# Mutations in an antibody Fv against a Mor transcription activator domain-containing protein

The target is a Mor transcription activator domain-containing protein from Campylobacterales.

Target sequence, whose residues carry no prefix: MAAVTNYDLFEELFNFIKNPDVEITDVIKEHGGSSLYIPSYKTTFRNDEICEEYKRRLGEKRLSKKLAKQYGLSEAQILLITKPLREPSLF

Starting Fv, numbered sequentially along the heavy (H:) and light (L:) chains: VH: EVQLVQSGAEVKKPGESLKISCKGSGYNFIFFSIGWVRQMPGKGLEWMGIIMPGTSDIRYSPSFQGQVTISADKSITTAYLQWSSLKASDTAMYYCARESESPDDDVLILWGQGTLVTVSS VL: DIVMTQTPLSSPVTLGQPASISCRSSQSLVDSDGDNYLSWLQQRPGQPPRLLIYEASNRLSGVPDRFSGSGAGTDFTLKISRVEAEDVGVYYCMQNLEDIDTFGGGTKVEIK

The predicted pose of the binder on its target:
């Protein structure tokens, strides 16, 4: 059974408050009584940035090693993050 | 499964044109380079050139610049090697090879089965 | 162009004995990250080449541990610790430091 993460809770809150009909009392009723931190931009969007950079720099020799150094990750982590780009589409 | 399948053997006369193919399947074609390698009878391996289908960047070995044309068709995931006018010295086995930058892919260099081209009068 | 020179041209060997193949490049194959961009390929009779060793010393998955690569800079060695009948074929070193790869001339390993 997958655990609910802080990011999941933050995303749920974000989507809820985007509705212009929602008042602050609604937010307190739905999400109040516990602590929630706003995740860091770097941690939250790092993988998307890596994939966009991988696509933009396609054709550079040793790109996965370069990205590993740039982001402070192992090459194995970069390859795992970018692997879906290299797999065939199901549709 | 990930594979490269090349077109069949060719028997040609000098002066004829030829286009041989290498179809990649089981992976996202535009994210890997495809190279062409010549092996003359009883001889070693020679890189001819390489294409990155995603960027259309093509690079030729100096010995082959102007001698062949490398191309790709992304819509059918196929790379091509083409001669406008064959010579008897073009008689060889031709391999395509997919290069990966990473050992975490299952194969760093994946080879096609080869296409034998015989050019004789 | 980076010139790759292999020795010997032919290596006849008794089954179960070692074989050693040397490869020398015309310039260093070390890039700025300190890795050596030298590969070893095997071509069995009638087959396409296959990769054995990448970055001088790393065996590809599924390659028997009797194959080992060593060396750095301009001098590299492939060793087969105990040659088996299935090891017959031609072995090539290849550099992929530059955009244009180049091969050594090949070394034929055969059973005497």
């Amino acid at each position: 059974m997958a655990a609910v993460t802080n990011y999941d809770l933050f995303e749920e809150l974000f989507n809820f408050i985007k509705n212009p009909d929602v008042e602050i009392t609604d937010v307190i009723k739905e999400h109040g009584g516990s602590s929630l931190y706003i995740p860091s931009y770097k941690t939250t969007f790092r993988n998307d940035e890596i994939c966009e950079e991988y696509k933009r720099r396609l054709g550079e020799k040793r790109l996965s090693k370069k990205l590993a150094k740039q982001y402070g990750l192992s090459e194995a982590q970069i390859l795992l993050i970018t692997k879906p780009l290299r797999e065939p589409s199901l549709f | 499964e990930v594979q490269l399948v090349q077109s069949g053997a060719e028997v040609k006369k000098p002066g004829e044109s030829l286009k041989i193919s290498c179809k990649g399947s089981g992976y996202n074609f535009i994210f890997f380079s495809i190279g062409w390698v010549r092996q003359m009878p009883g001889k070693g391996l020679e890189w001819m050139g390489i294409i990155m289908p995603g960027t259309s960047d093509i690079r030729y070995s100096p010995s082959f610049q102007g001698q062949v044309t490398i191309s790709a068709d992304k819509s059918i995931t196929t790379a091509y090697l083409q001669w406008s006018s064959l010579k008897a010295s073009d008689t060889a086995m031709y391999y395509c090879a997919r290069e990966s930058e990473s050992p975490d892919d299952d194969v760093l260099i994946l080879w096609g089965q080869g296409t034998l081209v015989t050019v004789s009068s | 162009d980076i010139v790759m020179t292999q020795t010997p041209l032919s290596s006849p060997v008794t089954l179960g004995q070692p074989a050693s193949i040397s490869c020398r490049s015309s310039q260093s194959l070390v890039d700025s990250d300190g890795d050596n961009y030298l590969s070893w390929l095997q071509q069995r009779p009638g087959q396409p080449p296959r990769l054995l060793i990448y970055e001088a010393s790393n065996r590809l998955s599924g390659v028997p541990d009797r194959f080992s690569g060593s060396g750095a800079g301009t001098d590299f060695t492939l060793k087969i610790s105990r040659v088996e009948a299935e090891d017959v074929g031609v072995y090539y070193c290849m550099q992929n430091l530059e955009d244009i790869d180049t091969f050594g001339g090949g070394t034929k390993v055969e059973i005497k």

All structures and effects are computational predictions, and none has been measured in a laboratory.

## Step 1: H:T55F

The predicted effect of H:T55F on binding is a large impairment. In the starting design, the initial reference, H:T55 in CDR-H2 rests against target L58. The variant cannot be placed on the target reliably, so its contacts offer no explanation, though the ring may simply be too bulky here. Threonine stays.

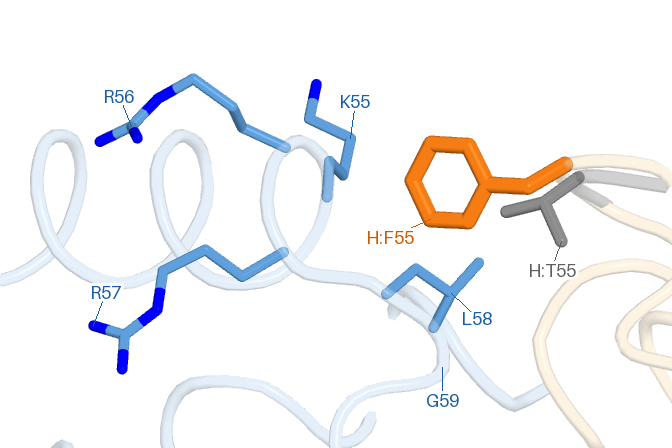
H:T55F beside target K55 to G59, with the old side chain in gray, the new one in orange and target residues in blue. In every panel, a dashed line is a polar contact in that particular model; only those that persist from model to model count as bonds in the text.

## Step 2: H:M52Q

With H:M52Q in place, the Fv is predicted to engage the target better than the reference does. Methionine and glutamine at this CDR-H2 position both lie against L58. Glutamine has a similar reach and a more polar tip, but no new contact accounts for the gain. The variant becomes the reference.

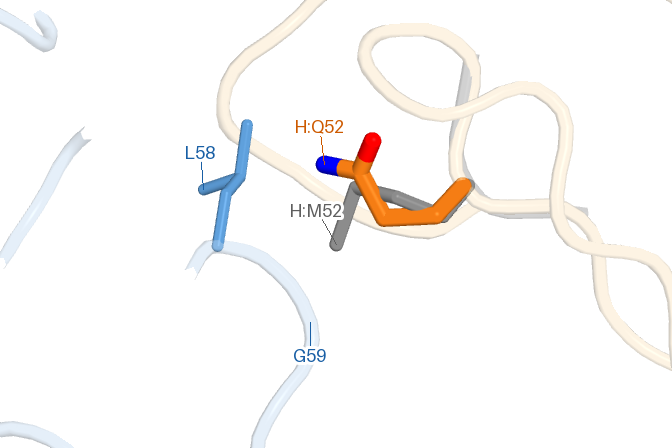
H:M52Q with target L58 and G59.

## Step 3: H:E101D

Of the reference and the H:E101D variant, neither is predicted to be the better binder. H:E101 in CDR-H3 hydrogen-bonds to the backbone of R62 and L63 and leans on R62. The shorter aspartate instead touches S64 and bonds to its backbone, apparently trading one hold for a comparable one. Glutamate is retained.

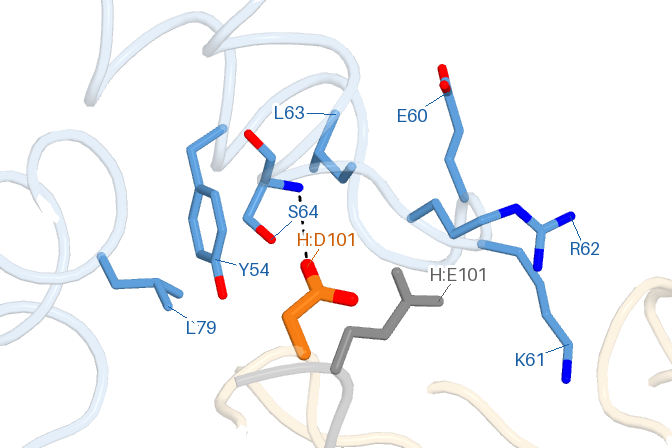
H:E101D with target Y54, E60 to S64, and L79.

## Step 4: H:S33W

As a variant of the reference, H:S33W is a stronger predicted binder. The small serine in CDR-H1 has no lasting contact with the target, whereas tryptophan lies against G59 and hydrogen-bonds to its backbone. Glycine leaves the main chain of this target loop accessible, which probably suits a flat ring bearing an NH donor. The mutation is carried forward.

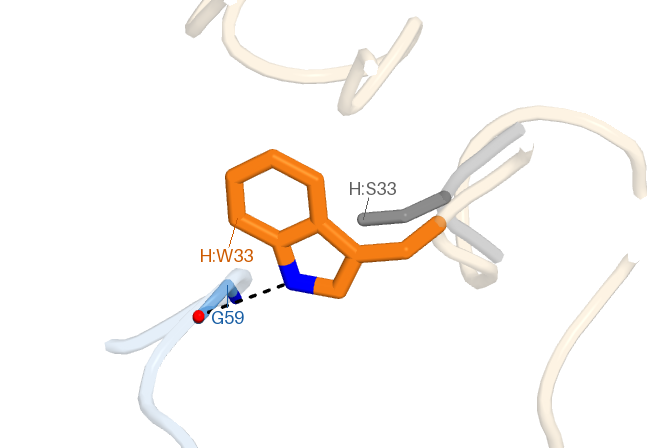
H:S33W with target G59.

## Step 5: L:Y37I

The computed result for L:Y37I is weaker binding. L:Y37 in CDR-L1 rests on R62 and hydrogen-bonds to K65, while isoleucine, shorter and without a hydroxyl, only grazes K65. R62 also loses its salt bridge to L:D31 and its hydrogen bond to the L:N96 backbone. New salt bridges from L:D31 to K65 and from L:D33 to K69 seem not to compensate, and tyrosine is kept.

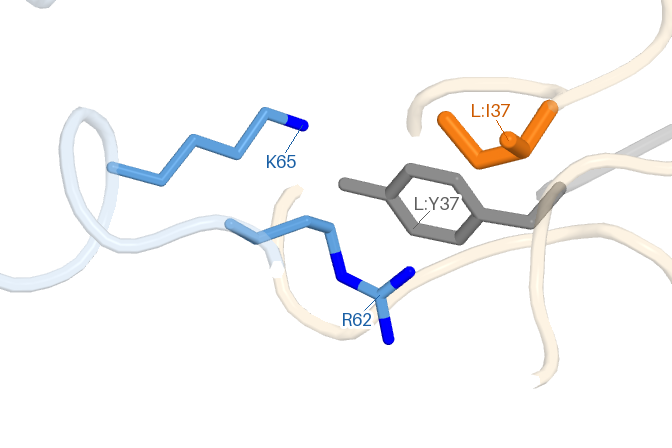
L:Y37I with target R62 and K65.

## Step 6: H:F31W

H:F31W is expected to impair binding severely. H:F31 in CDR-H1 nestles among Y54, K55, L58 and L85. Tryptophan keeps these neighbors and adds a hydrogen bond to the L85 backbone, so the contacts do not explain the loss. The larger ring may fit this site less comfortably. The reference is unchanged.

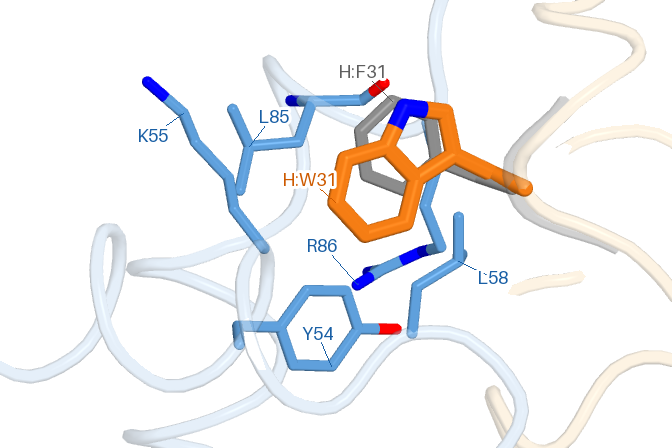
H:F31W with target Y54, K55, L58, L85 and R86.

## Step 7: H:D104L

With H:D104L in place, modelled engagement of the target is better than with the reference. The CDR-H3 aspartate has no consistent partner, whereas leucine lies against E75 and L79 on a target helix. The gain plausibly comes from covering nonpolar surface while removing a negative charge near E75.

Elsewhere, H:D105 regains the salt bridge to R86 seen in the starting design, H:E101 comes close to the like-charged E75, and the L:N96 backbone loses its hydrogen bond to K61. The variant becomes the reference.

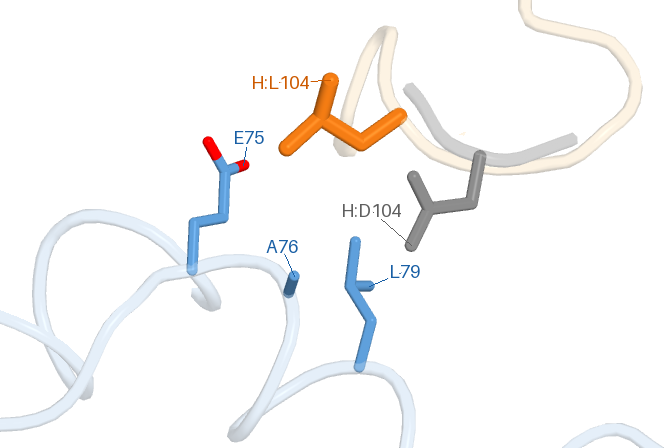
H:D104L with target E75, A76 and L79, the old binder overlaid on the new pose.

## Step 8: H:E101D alongside H:W33 and H:L104

Between the reference and its H:E101D variant, the prediction again favors neither. H:E101 now hydrogen-bonds to Y54, S64 and the backbone of L63 and S64. Aspartate gives up Y54 but keeps the other bonds, adds one to the R62 backbone and is no longer close to E75, while H:L104 slips off L79. These changes appear to cancel, and glutamate stays.

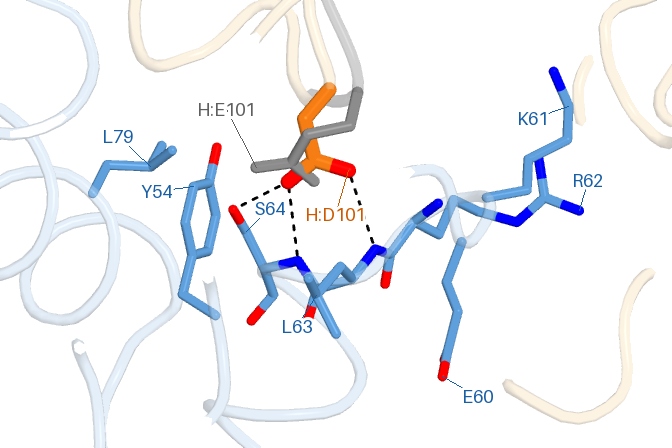
H:E101D with target Y54, E60 to S64, and L79.

## Step 9: H:Q52M

The reversion H:Q52M is predicted to bind about as effectively as the reference. Both residues contact L58, and with methionine, K61 gains a hydrogen bond to the L:N96 backbone and a salt bridge to L:D101. The advantage of glutamine in step 2 may therefore depend on the surrounding sequence. H:Q52 remains.

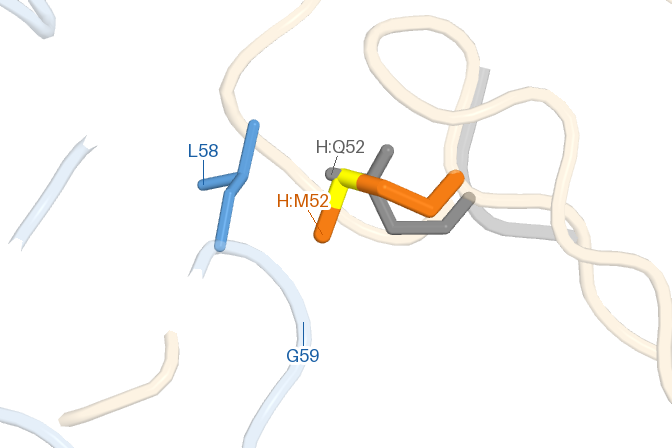
H:Q52M with target L58 and G59.

## Step 10: H:G54N

Weaker binding is computed for H:G54N. Glycine and asparagine at this CDR-H2 position both merely brush L58, but in the variant the neighboring H:T55 loses its contact with L58. H:E101 also moves away from E75. Glycine may permit a loop shape that holds H:T55 against the target, and it is retained.

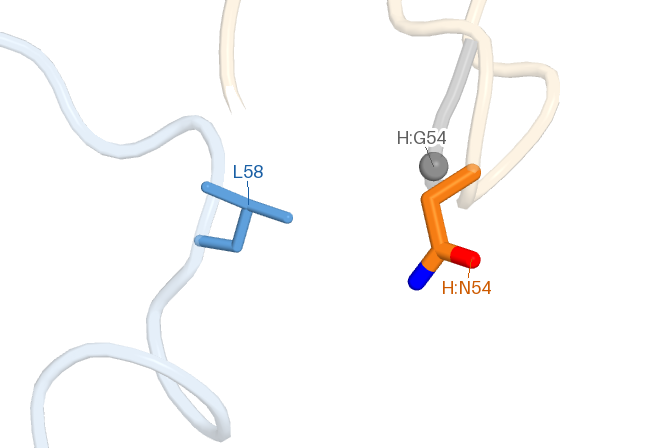
H:G54N with target L58.

## Step 11: H:T55I

H:T55I is predicted to make little difference to binding. Isoleucine, branched like threonine, keeps the contact with L58, suggesting that the hydroxyl is dispensable. Together with step 1, this points to a position that accepts compact side chains more readily than a ring. The reference keeps threonine.

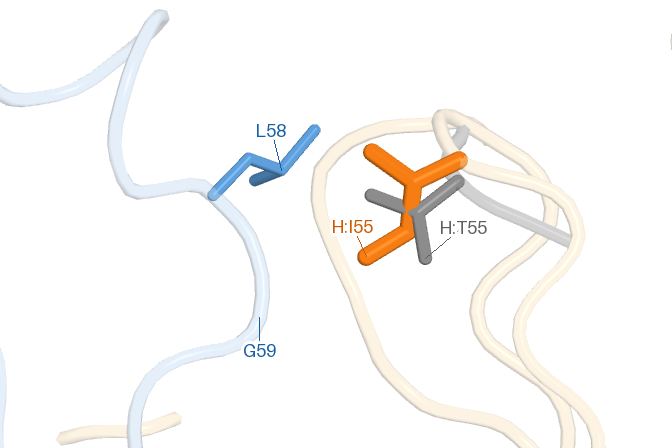
H:T55I with target L58 and G59.

## Step 12: L:D31S

With L:D31S in place, the target is expected to be engaged about as well as by the reference. The CDR-L1 aspartate forms a salt bridge with R62, which serine scarcely reaches, while the L:N96 backbone recovers its hydrogen bond to K61. Either the bridge contributes little or the recovered bond offsets its loss. The mutation is not adopted.

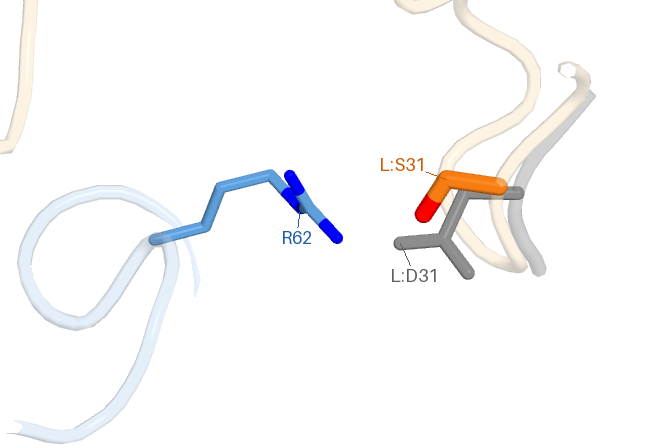
L:D31S with target R62.

## Step 13: L:N96Y

Neither the reference nor the L:N96Y variant is the better predicted binder. This CDR-L3 residue hydrogen-bonds to R62 through its own backbone before and after the mutation, which probably explains the tolerance. H:E101 shifts onto R62 and away from E75, losing a hydrogen bond to S64. Asparagine stays.

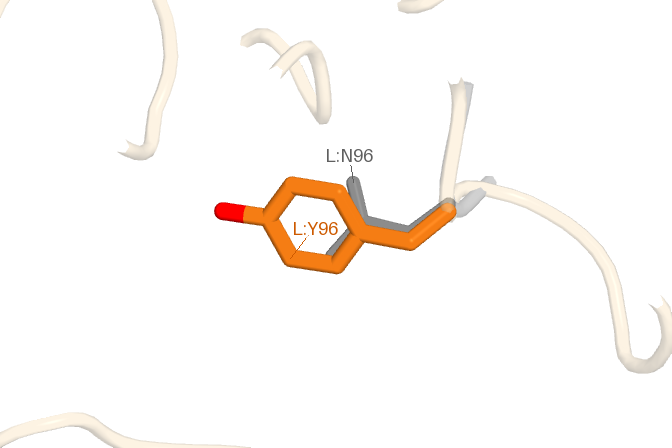
L:N96Y, with no target residue near enough to be shown.

## Step 14: H:W33E

As a variant of the reference, H:W33E is a far weaker predicted binder. Glutamate makes only glancing contact with G59, lacking both the broad ring and the donor for the backbone hydrogen bond. In CDR-H3, H:S102 and H:L104 lose their contacts with E75, and H:E101 leans on R62 instead of S64. As in step 4, the indole appears to be what suits this site, and it is kept.

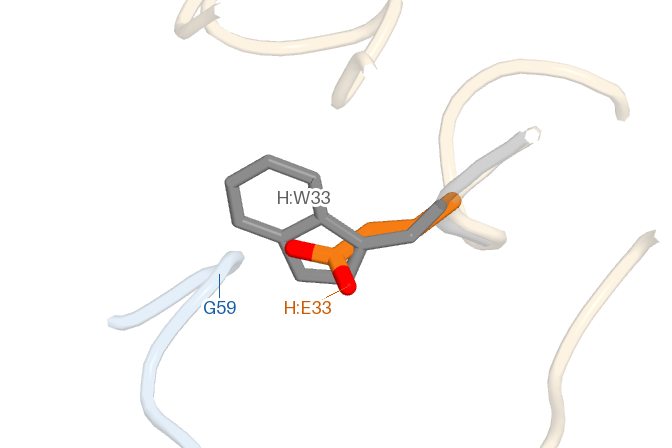
H:W33E with target G59.

## Step 15: H:F31L

The computation gives much weaker binding for H:F31L. In the reference, phenylalanine contacts Y54, K55, L58, L85 and R86. Leucine keeps L58, L85 and R86 but no longer reaches the helix residues Y54 and K55. Since tryptophan also fares badly, the site seems to select for size and shape as well as hydrophobicity. Phenylalanine remains.

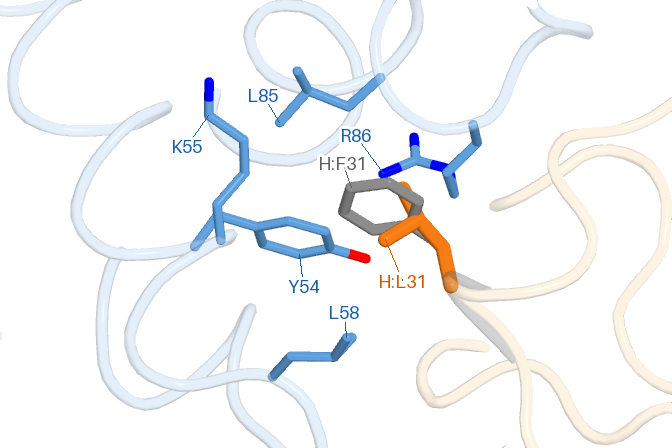
H:F31L with target Y54, K55, L58, L85 and R86.

## Step 16: H:E101Q

The predicted effect of H:E101Q is impaired binding. Glutamine removes the like-charge pairing with E75, but it loses the hydrogen bonds to Y54, L63 and S64 and simply rests against Y54. Because aspartate is tolerated, the carboxylate, a strong acceptor for backbone NH groups, probably matters more than side-chain length. The reference stands.

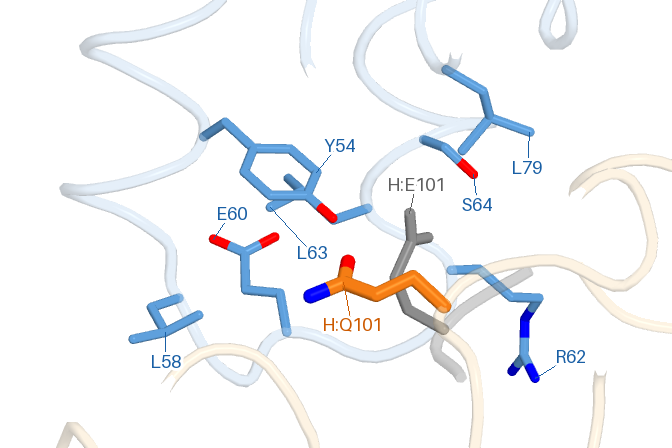
H:E101Q with target Y54, L58, E60, R62 to S64, and L79.

## H:S33W, H:M52Q and H:D104L together

The best design carries H:S33W, H:M52Q and H:D104L. It is predicted to bind far better than the starting Fv, and its interface is modelled with moderate confidence.

Final Fv: VH: EVQLVQSGAEVKKPGESLKISCKGSGYNFIFFWIGWVRQMPGKGLEWMGIIQPGTSDIRYSPSFQGQVTISADKSITTAYLQWSSLKASDTAMYYCARESESPLDDVLILWGQGTLVTVSS VL: DIVMTQTPLSSPVTLGQPASISCRSSQSLVDSDGDNYLSWLQQRPGQPPRLLIYEASNRLSGVPDRFSGSGAGTDFTLKISRVEAEDVGVYYCMQNLEDIDTFGGGTKVEIK

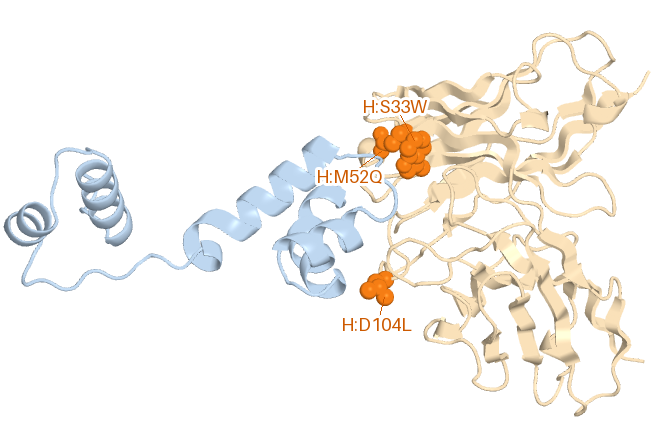
The whole final complex, with the target in pale blue, the binder in pale orange and the side chains changed by H:S33W, H:M52Q and H:D104L as orange spheres.

## What the predictions favor

On the heavy chain, the predictions favor phenylalanine at H:31, spanning Y54, K55, L58, L85 and R86, and tryptophan at H:33 against G59. In CDR-H3 they favor a carboxylate of either length at H:101 for the backbone around L63 and S64, and leucine over aspartate at H:104 beside E75 and L79. Near L58 they favor glycine at H:54 and threonine or isoleucine at H:55, while glutamine at H:52 matches or exceeds methionine, depending on context.

On the light chain, they favor tyrosine at L:37 for R62 and K65. The acidic L:D33, L:D35 and L:E55 also pair with K65, although their contributions are untested. L:31 tolerates serine, and L:96, which contacts the target through its backbone, tolerates tyrosine.

The predictions weigh most heavily against tryptophan or leucine at H:31, glutamate at H:33 and phenylalanine at H:55. They also disfavor asparagine at H:54, glutamine at H:101 and isoleucine at L:37.